The target was a carrier domain-containing protein from an unclassified Roseivirga.

Target sequence: MTIEEIVSEVFNVSKEEVTEEKKFFDFAAWDSMSHMMLITTVEDSFQIQFEGEEIITMETIGQLKTLVSEKSTK

Starting antibody Fv, with heavy and light chains each numbered sequentially: VH: QVQLVESGGGLVKPGGSLRLSCAASGFTIKYNILSWVRQAPGKGLEWVGRIFPIAYSYTTDYAAPVKGRFTFSRDDSKNTLYLQMSSLKTEDTALYYCTTLYLILNYYRSFEQYWGQGTLVTVSS VL: DIQMTQSPSSLSASVGDRVTITCRASQSISTYLNWYQQKPGKAPKFLIYAASYLMGGVPSRFRGSGSGTDFTLTISSLQPEDFATYYCQQTQGRPRTFGQGTKVEIK

Predicted complex (target, then binder):
Amino acid sequence: MTIEEIVSEVFNVSKEEVTEEKKFFDFAAWDSMSHMMLITTVEDSFQIQFEGEEIITMETIGQLKTLVSEKSTK
Amino acid sequence: QVQLVESGGGLVKPGGSLRLSCAASGFTIKYNILSWVRQAPGKGLEWVGRIFPIAYSYTTDYAAPVKGRFTFSRDDSKNTLYLQMSSLKTEDTALYYCTTLYLILNYYRSFEQYWGQGTLVTVSS
Amino acid sequence: DIQMTQSPSSLSASVGDRVTITCRASQSISTYLNWYQQKPGKAPKFLIYAASYLMGGVPSRFRGSGSGTDFTLTISSLQPEDFATYYCQQTQGRPRTFGQGTKVEIK
């Protein structure tokens, strides 16, 4: 699954709303719990692991995509 | 020990103002969304609102009955959340809780739920 | 705002009984539904998030299910410590909203 598909599914929003500049808190369903649901779904899908500091400081879709690219072996 | 302690409740007349505090110890609030929940005597829970951390410019989100009358703020250096109440009404009479979910960054990435014991606000003539 | 309606308002049950509480949303909330337990004189305790996931330390006799508008909390074998008031809360929309509560009493 793409990052856009995962975000759309987790936050129950259309894919058109998922843009790189979008902040997580702008999604109505975003909170501490749904953030971790997103993080674990992305980790499982891309076979990566985020560091704690990355989790608590991540703010935007673009930052998420950058971290995934940096951590992916492929 | 981890604690949230509310204070500042009391008796106030309609139209009056109060400022509630929620002091945290044993953890830092800096990265946390902090919420207020109230409960009128003998009634159910009512979500009052929340304040986001500094990364989101301390943005606030309020329930309709309190919007425009209640203002949340926080002082991360004092590890304290505030609720400024104005134009108080008798229907604001309630026990006011502060609460948060704190992410423990261990192997399992677990959450701890922290609640205060509440501070009572009574709005009566 | 998204309104949450719980049923029943109260029920009486015996230790060992299976208890079912329902929660209905005024519009779809996907699976963004939390359950809380509250005993008299105590702060609420968060039991279940995202309709079905138990918070740490919550006994496995508690189960949540549902999606969309209709949600259920089930206690498979009621224990003495489970006599409490239960609240659902939706977290799909802003503002967040609670149901009015369901009181579970000893028969």

All structures and binding outcomes here are predictions, with no affinity measurements behind them.

## Mutant 1: heavy R109K+F111V

Heavy R109K+F111V, both in CDR-H3, outperformed the starting design in silico and became the working design. Like arginine, heavy K109 formed a salt bridge with target E43, hydrogen-bonded to the target F50 backbone and lay against target M36 and I55. It added packing against target T40 and E43 and a hydrogen bond to target Q49. The smaller heavy V111 kept phenylalanine's contacts with target M33 and M36 but gave up S32. Nearby, heavy L105 gained target M36 and I55. The loop may have fitted the helical surface better, although neither substitution could be credited alone.

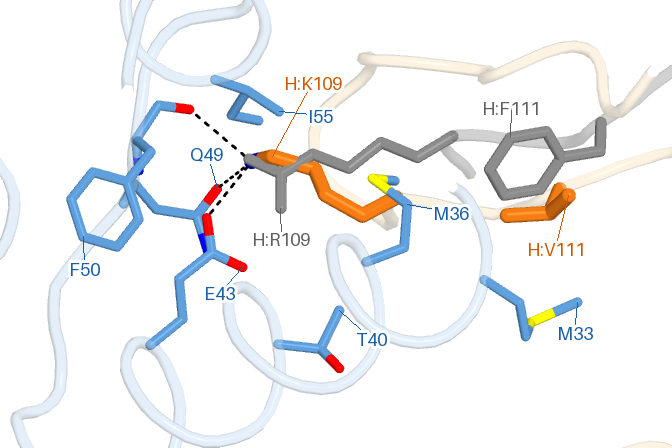
Heavy R109K+F111V, with old side chains in gray, new ones in orange, and target residues including M33, M36, E43 and Q49 in blue. Dashes in these pictures mark polar contacts in a single prediction; the description keeps to bonds found in a majority of the models.

## Mutant 2: heavy L103F

Heavy L103F was predicted to be tolerated without benefit and was not kept. Leucine in this CDR-H3 position contacted target S32 and M36, and phenylalanine also reached H35. Heavy L105, however, lost target M36, so the larger ring may have redistributed packing more than improved it.

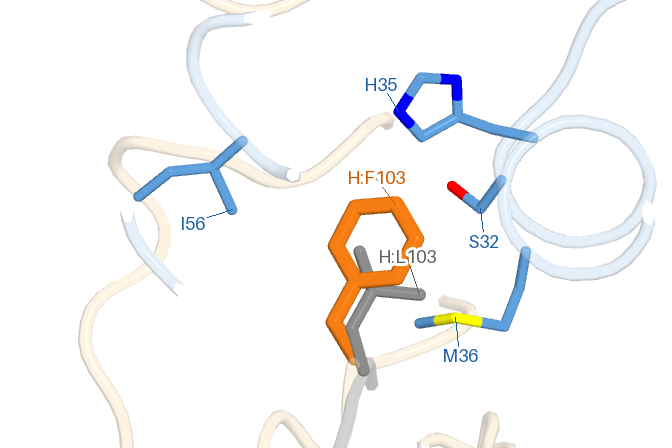
Heavy L103F beside target S32, H35, M36 and I56.

## Mutant 3: light Q92Y

With light Q92Y in CDR-L3, predicted binding was weaker, and glutamine stayed. Both residues hydrogen-bonded to target N12. Tyrosine also rested against N12, but the backbone-to-backbone hydrogen bond with target A29 disappeared, as did packing between light Y32 and target V10. Accommodating the ring may have shifted the neighboring loops.

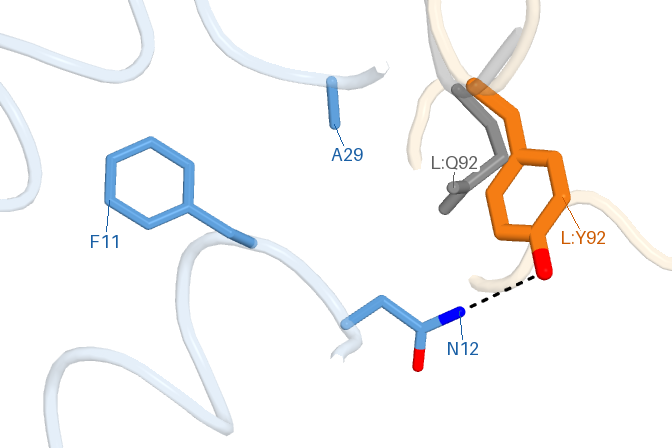
Light Q92Y with target F11, N12 and A29.

## Mutant 4: heavy L105F

Heavy L105F was expected to reduce affinity and was dropped. Phenylalanine preserved this CDR-H3 leucine's contacts with target M36, G52 and I55 and added I56. Along the same loop, heavy Y107 lost target Q49, and heavy K109 lost its hydrogen bond to the target F50 backbone. The extra bulk plausibly cost the neighbors more than it gained locally.

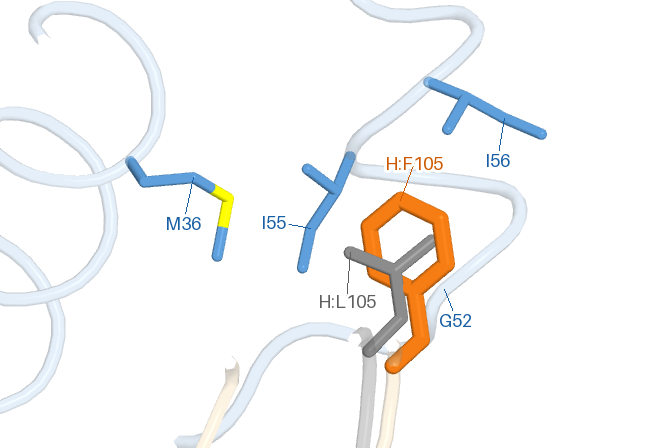
Heavy L105F among target M36, G52, I55 and I56.

## Mutant 5: heavy Y31Q+K109F

Heavy Y31Q+K109F underperformed the working design in silico by a wide margin and was discarded. Previously, heavy Y31 in CDR-H1 had covered target I56, and heavy K109 had paired with target E43. The mutant could not be placed reliably on the target, so its contacts were unknown. Phenylalanine cannot form a salt bridge, and glutamine offers less nonpolar surface than tyrosine; either or both could have contributed.

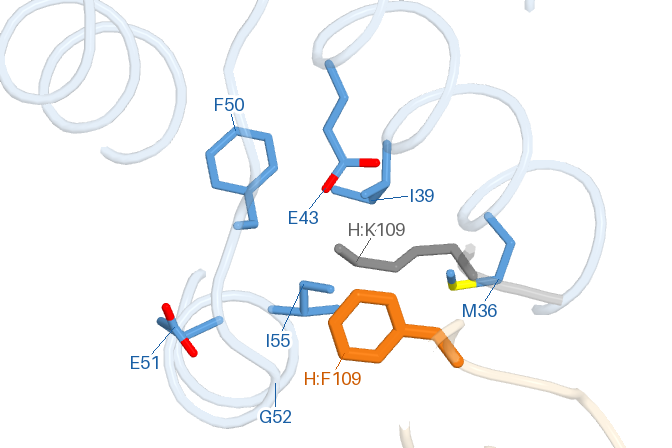
Heavy K109F with target residues including M36, E43, F50 and I55.

## Mutant 6: heavy A55Q + light P95V

Heavy A55Q + light P95V was predicted to be advantageous, and both substitutions entered the working design. In CDR-H2, alanine had only grazed target E59, whereas the longer, polar glutamine hydrogen-bonded to the target I56 backbone. Neither proline nor valine at light position 95, in CDR-L3, engaged the target consistently. Target M33 gained light M55 as a partner and lost heavy L101. The new hydrogen bond offered the simplest explanation, but an indirect effect of replacing proline could not be excluded.

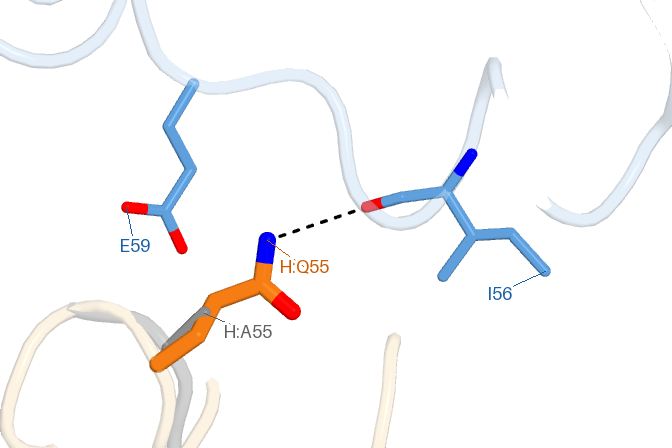
Heavy A55Q near target I56 and E59.

## Mutant 7: light R96F

Light R96F was expected to hurt binding and was not adopted. This CDR-L3 arginine had formed a salt bridge with target D31 and a hydrogen bond to the target A28 backbone, while phenylalanine found no lasting contact. Packing against target V10, N12 and D31 was also lost elsewhere. This acidic target loop appeared to favor a positively charged hydrogen-bond donor over a nonpolar ring.

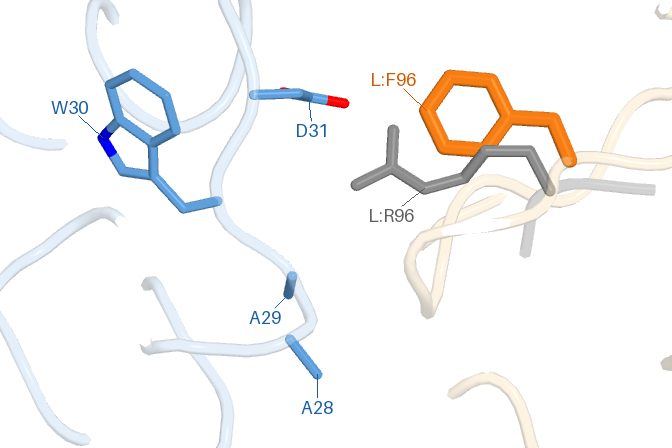
Light R96F with target A28, A29, W30 and D31.

## Mutant 8: heavy T59I+S110G

The pair heavy T59I+S110G gave weaker predicted binding, leaving the working design unchanged. Isoleucine in CDR-H2 met target F25 as threonine had, and glycine in CDR-H3, like serine, only brushed target M36. The contacts did not explain the result, though glycine may have made the loop more flexible.

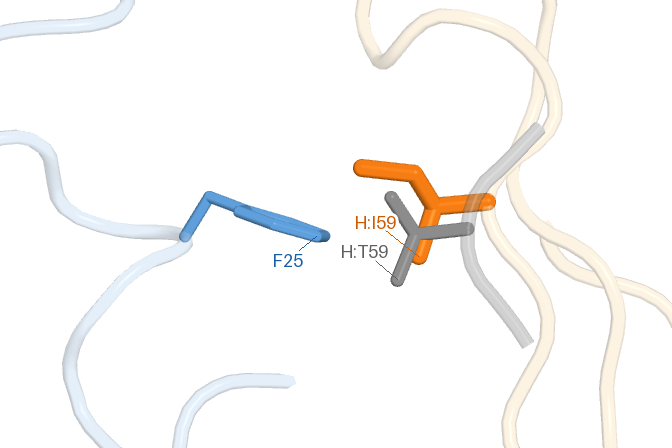
Heavy T59I next to target F25.

## Mutant 9: light Y32N

Light Y32N was expected to enhance affinity and was carried forward. The CDR-L1 tyrosine had hydrogen-bonded to the backbone of target V10 and F11 and pressed against both residues and A29. Asparagine made only marginal contact there. Elsewhere, heavy L101 regained target M33, light Q92 settled against target N12, and light Y53 replaced light Y49 on target M37. The local losses could not account for an improvement, but removing the ring may have let the rest of the interface seat better.

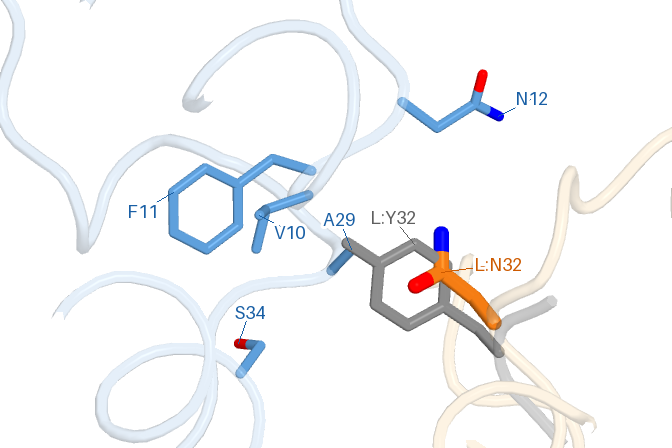
Light Y32N with target V10, F11, N12, A29 and S34.

## Mutant 10: heavy I33L+S110I

Heavy I33L+S110I was predicted to be damaging and was set aside. Heavy I33 in CDR-H1 had sat against target W30 and D31, whereas leucine merely skimmed W30 and S32. Heavy I110 lacked even serine's faint contact with target M36. New hydrogen bonds from heavy R50 and light R96 to the target W30 backbone evidently did not compensate. Isoleucine's branching may have suited heavy position 33 better, but the two substitutions were not separated.

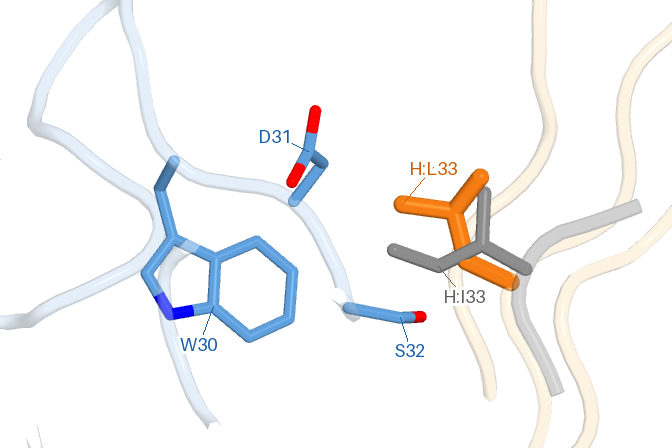
Heavy I33L beside target W30, D31 and S32.

## Mutant 11: heavy Y107R+K109Y

In CDR-H3, heavy Y107R+K109Y underperformed in silico and was not retained. Heavy R107 lost tyrosine's contact with target Q49. Heavy Y109 still reached target M36, I55 and the F50 backbone, but lacked the salt bridge to E43 and the hydrogen bond to Q49. Heavy Q55 and L105 also lost contacts. Together with mutant 5, this suggested a preference for positive charge at heavy position 109, although both mutants carried a second substitution.

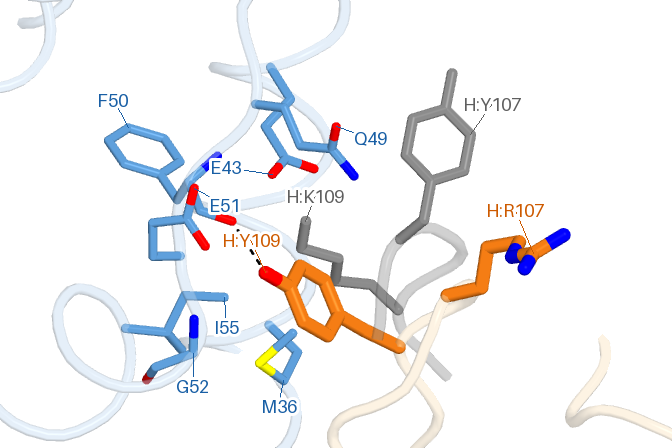
Heavy Y107R+K109Y with target residues including M36, E43, Q49, F50 and I55.

## Mutant 12: heavy L101H

Heavy L101H left predicted binding about the same, so leucine remained. Both side chains contacted target S32 and M33 from CDR-H3, suggesting that a more polar ring could fill the same space. Heavy I33 lost target D31 and light M55 lost target M33, with no evident cost.

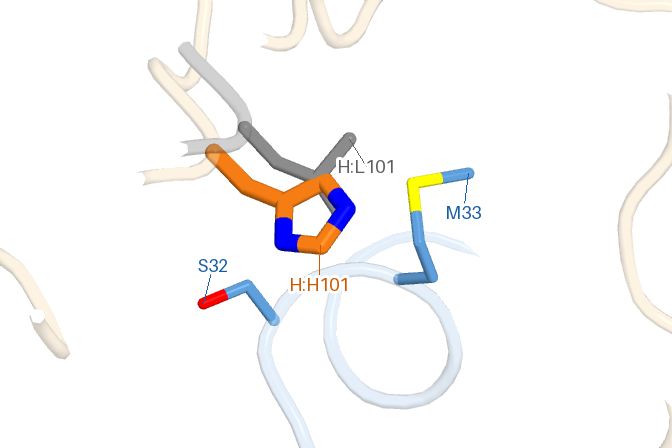
Heavy L101H alongside target S32 and M33.

## Mutant 13: heavy L103F + light S30G

Heavy L103F + light S30G was expected neither to help nor to hurt, and neither substitution was kept. Phenylalanine extended leucine's contact with target M36 to S32 and H35, while glycine in CDR-L1 largely gave up serine's contact with target N12. As in mutant 2, heavy L105 lost target M36, again suggesting a trade between neighbors. Heavy Q55 also lost its hydrogen bond.

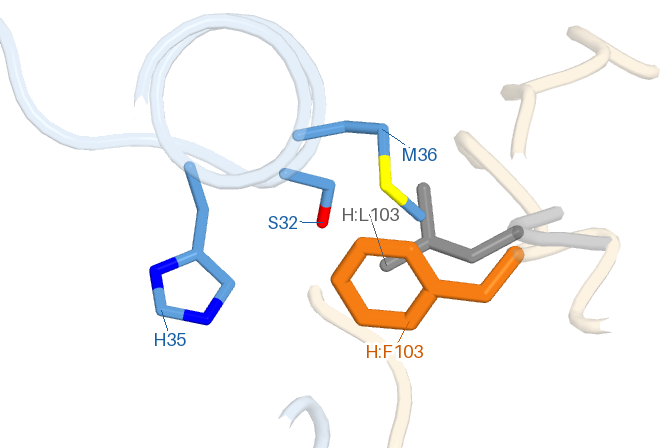
Heavy L103F with target S32, H35 and M36.

## Mutant 14: heavy P53L

Heavy P53L performed on a par with the working design in silico and was not taken up. Neither residue at this CDR-H2 position held a steady contact with the target, consistent with the neutral result. Target M37 switched from light Y53 to light Y49, and heavy I33 lost target D31.

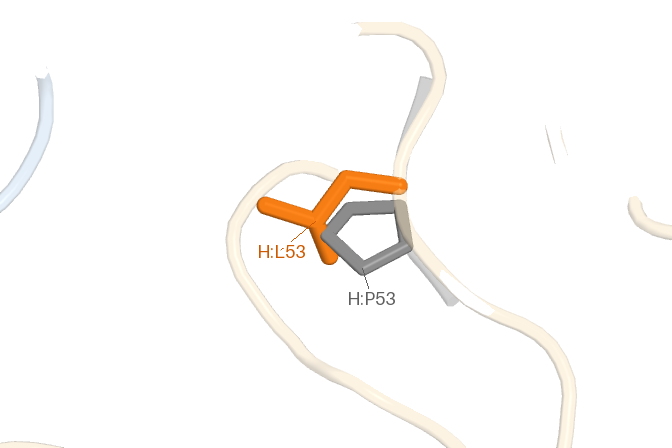
Heavy P53L, with no target residue near enough to be drawn.

## Mutant 15: light S30G

On its own, light S30G was predicted to be tolerated but no better, and serine stayed. Contact with target N12 became marginal without the side chain, and nothing else changed. As mutant 13 had suggested, this contact appeared to contribute little.

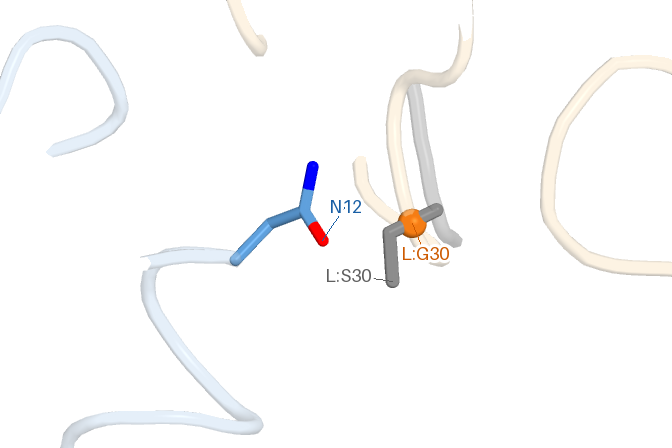
Light S30G near target N12.

## Mutant 16: heavy Y56I

After heavy Y56I, predicted affinity was essentially unchanged, and the working design kept tyrosine. Both residues lay against target F25 and W30, so nonpolar bulk seemed sufficient at this CDR-H2 position. Adjacent heavy Q55 lost its hydrogen bond to the target I56 backbone, which cautioned against attributing the gain in mutant 6 to that bond alone.

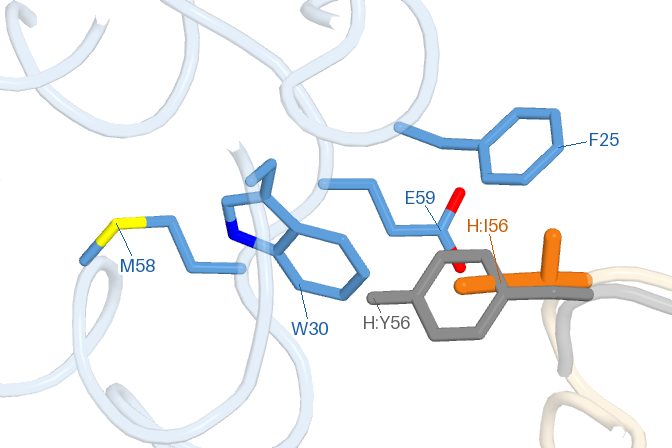
Heavy Y56I with target F25, W30, M58 and E59.

## Final design

The best design was mutant 9, which carried heavy A55Q+R109K+F111V and light Y32N+P95V. Its predicted binding was far stronger than that of the starting design, and its interface was modelled with confidence.

Final sequence: VH: QVQLVESGGGLVKPGGSLRLSCAASGFTIKYNILSWVRQAPGKGLEWVGRIFPIQYSYTTDYAAPVKGRFTFSRDDSKNTLYLQMSSLKTEDTALYYCTTLYLILNYYKSVEQYWGQGTLVTVSS VL: DIQMTQSPSSLSASVGDRVTITCRASQSISTNLNWYQQKPGKAPKFLIYAASYLMGGVPSRFRGSGSGTDFTLTISSLQPEDFATYYCQQTQGRVRTFGQGTKVEIK

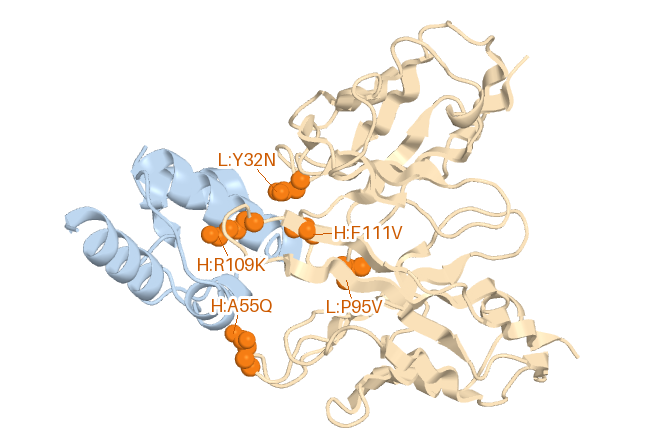
The final complex, with the target in pale blue, the binder in pale orange and side chains that differ from the start as orange spheres.

## What the predictions favored

The predictions favored nonpolar coverage of the target's helical surface at M33, M36, M37, I55 and I56. Heavy L101, L103, L105 and V111 supplied modestly sized aliphatic side chains, supported by heavy Y31 and light F46, Y49, A50, Y53 and M55. Heavy I33, F52 and Y56 covered the aromatic patch at target F25 and W30. Positive charges were favored opposite the target's acids: light R96 at target D31 and, on evidence from paired substitutions, heavy K109 at target E43. Near target V10 to N12, the amides of light N32 and Q92 were preferred to tyrosine.

Changes to avoid were aromatic rings in place of heavy L105, light Q92 or light R96, and probably loss of charge at heavy position 109. Substitutions at heavy Y31, I33, T59, Y107 and S110 appeared only in unfavorable pairs, so their individual costs remained uncertain. Heavy P53L, Y56I, L101H and L103F and light S30G were tolerated without gain. Overall, the predictions favored matched charges and side chains that left room for their neighbors over added bulk.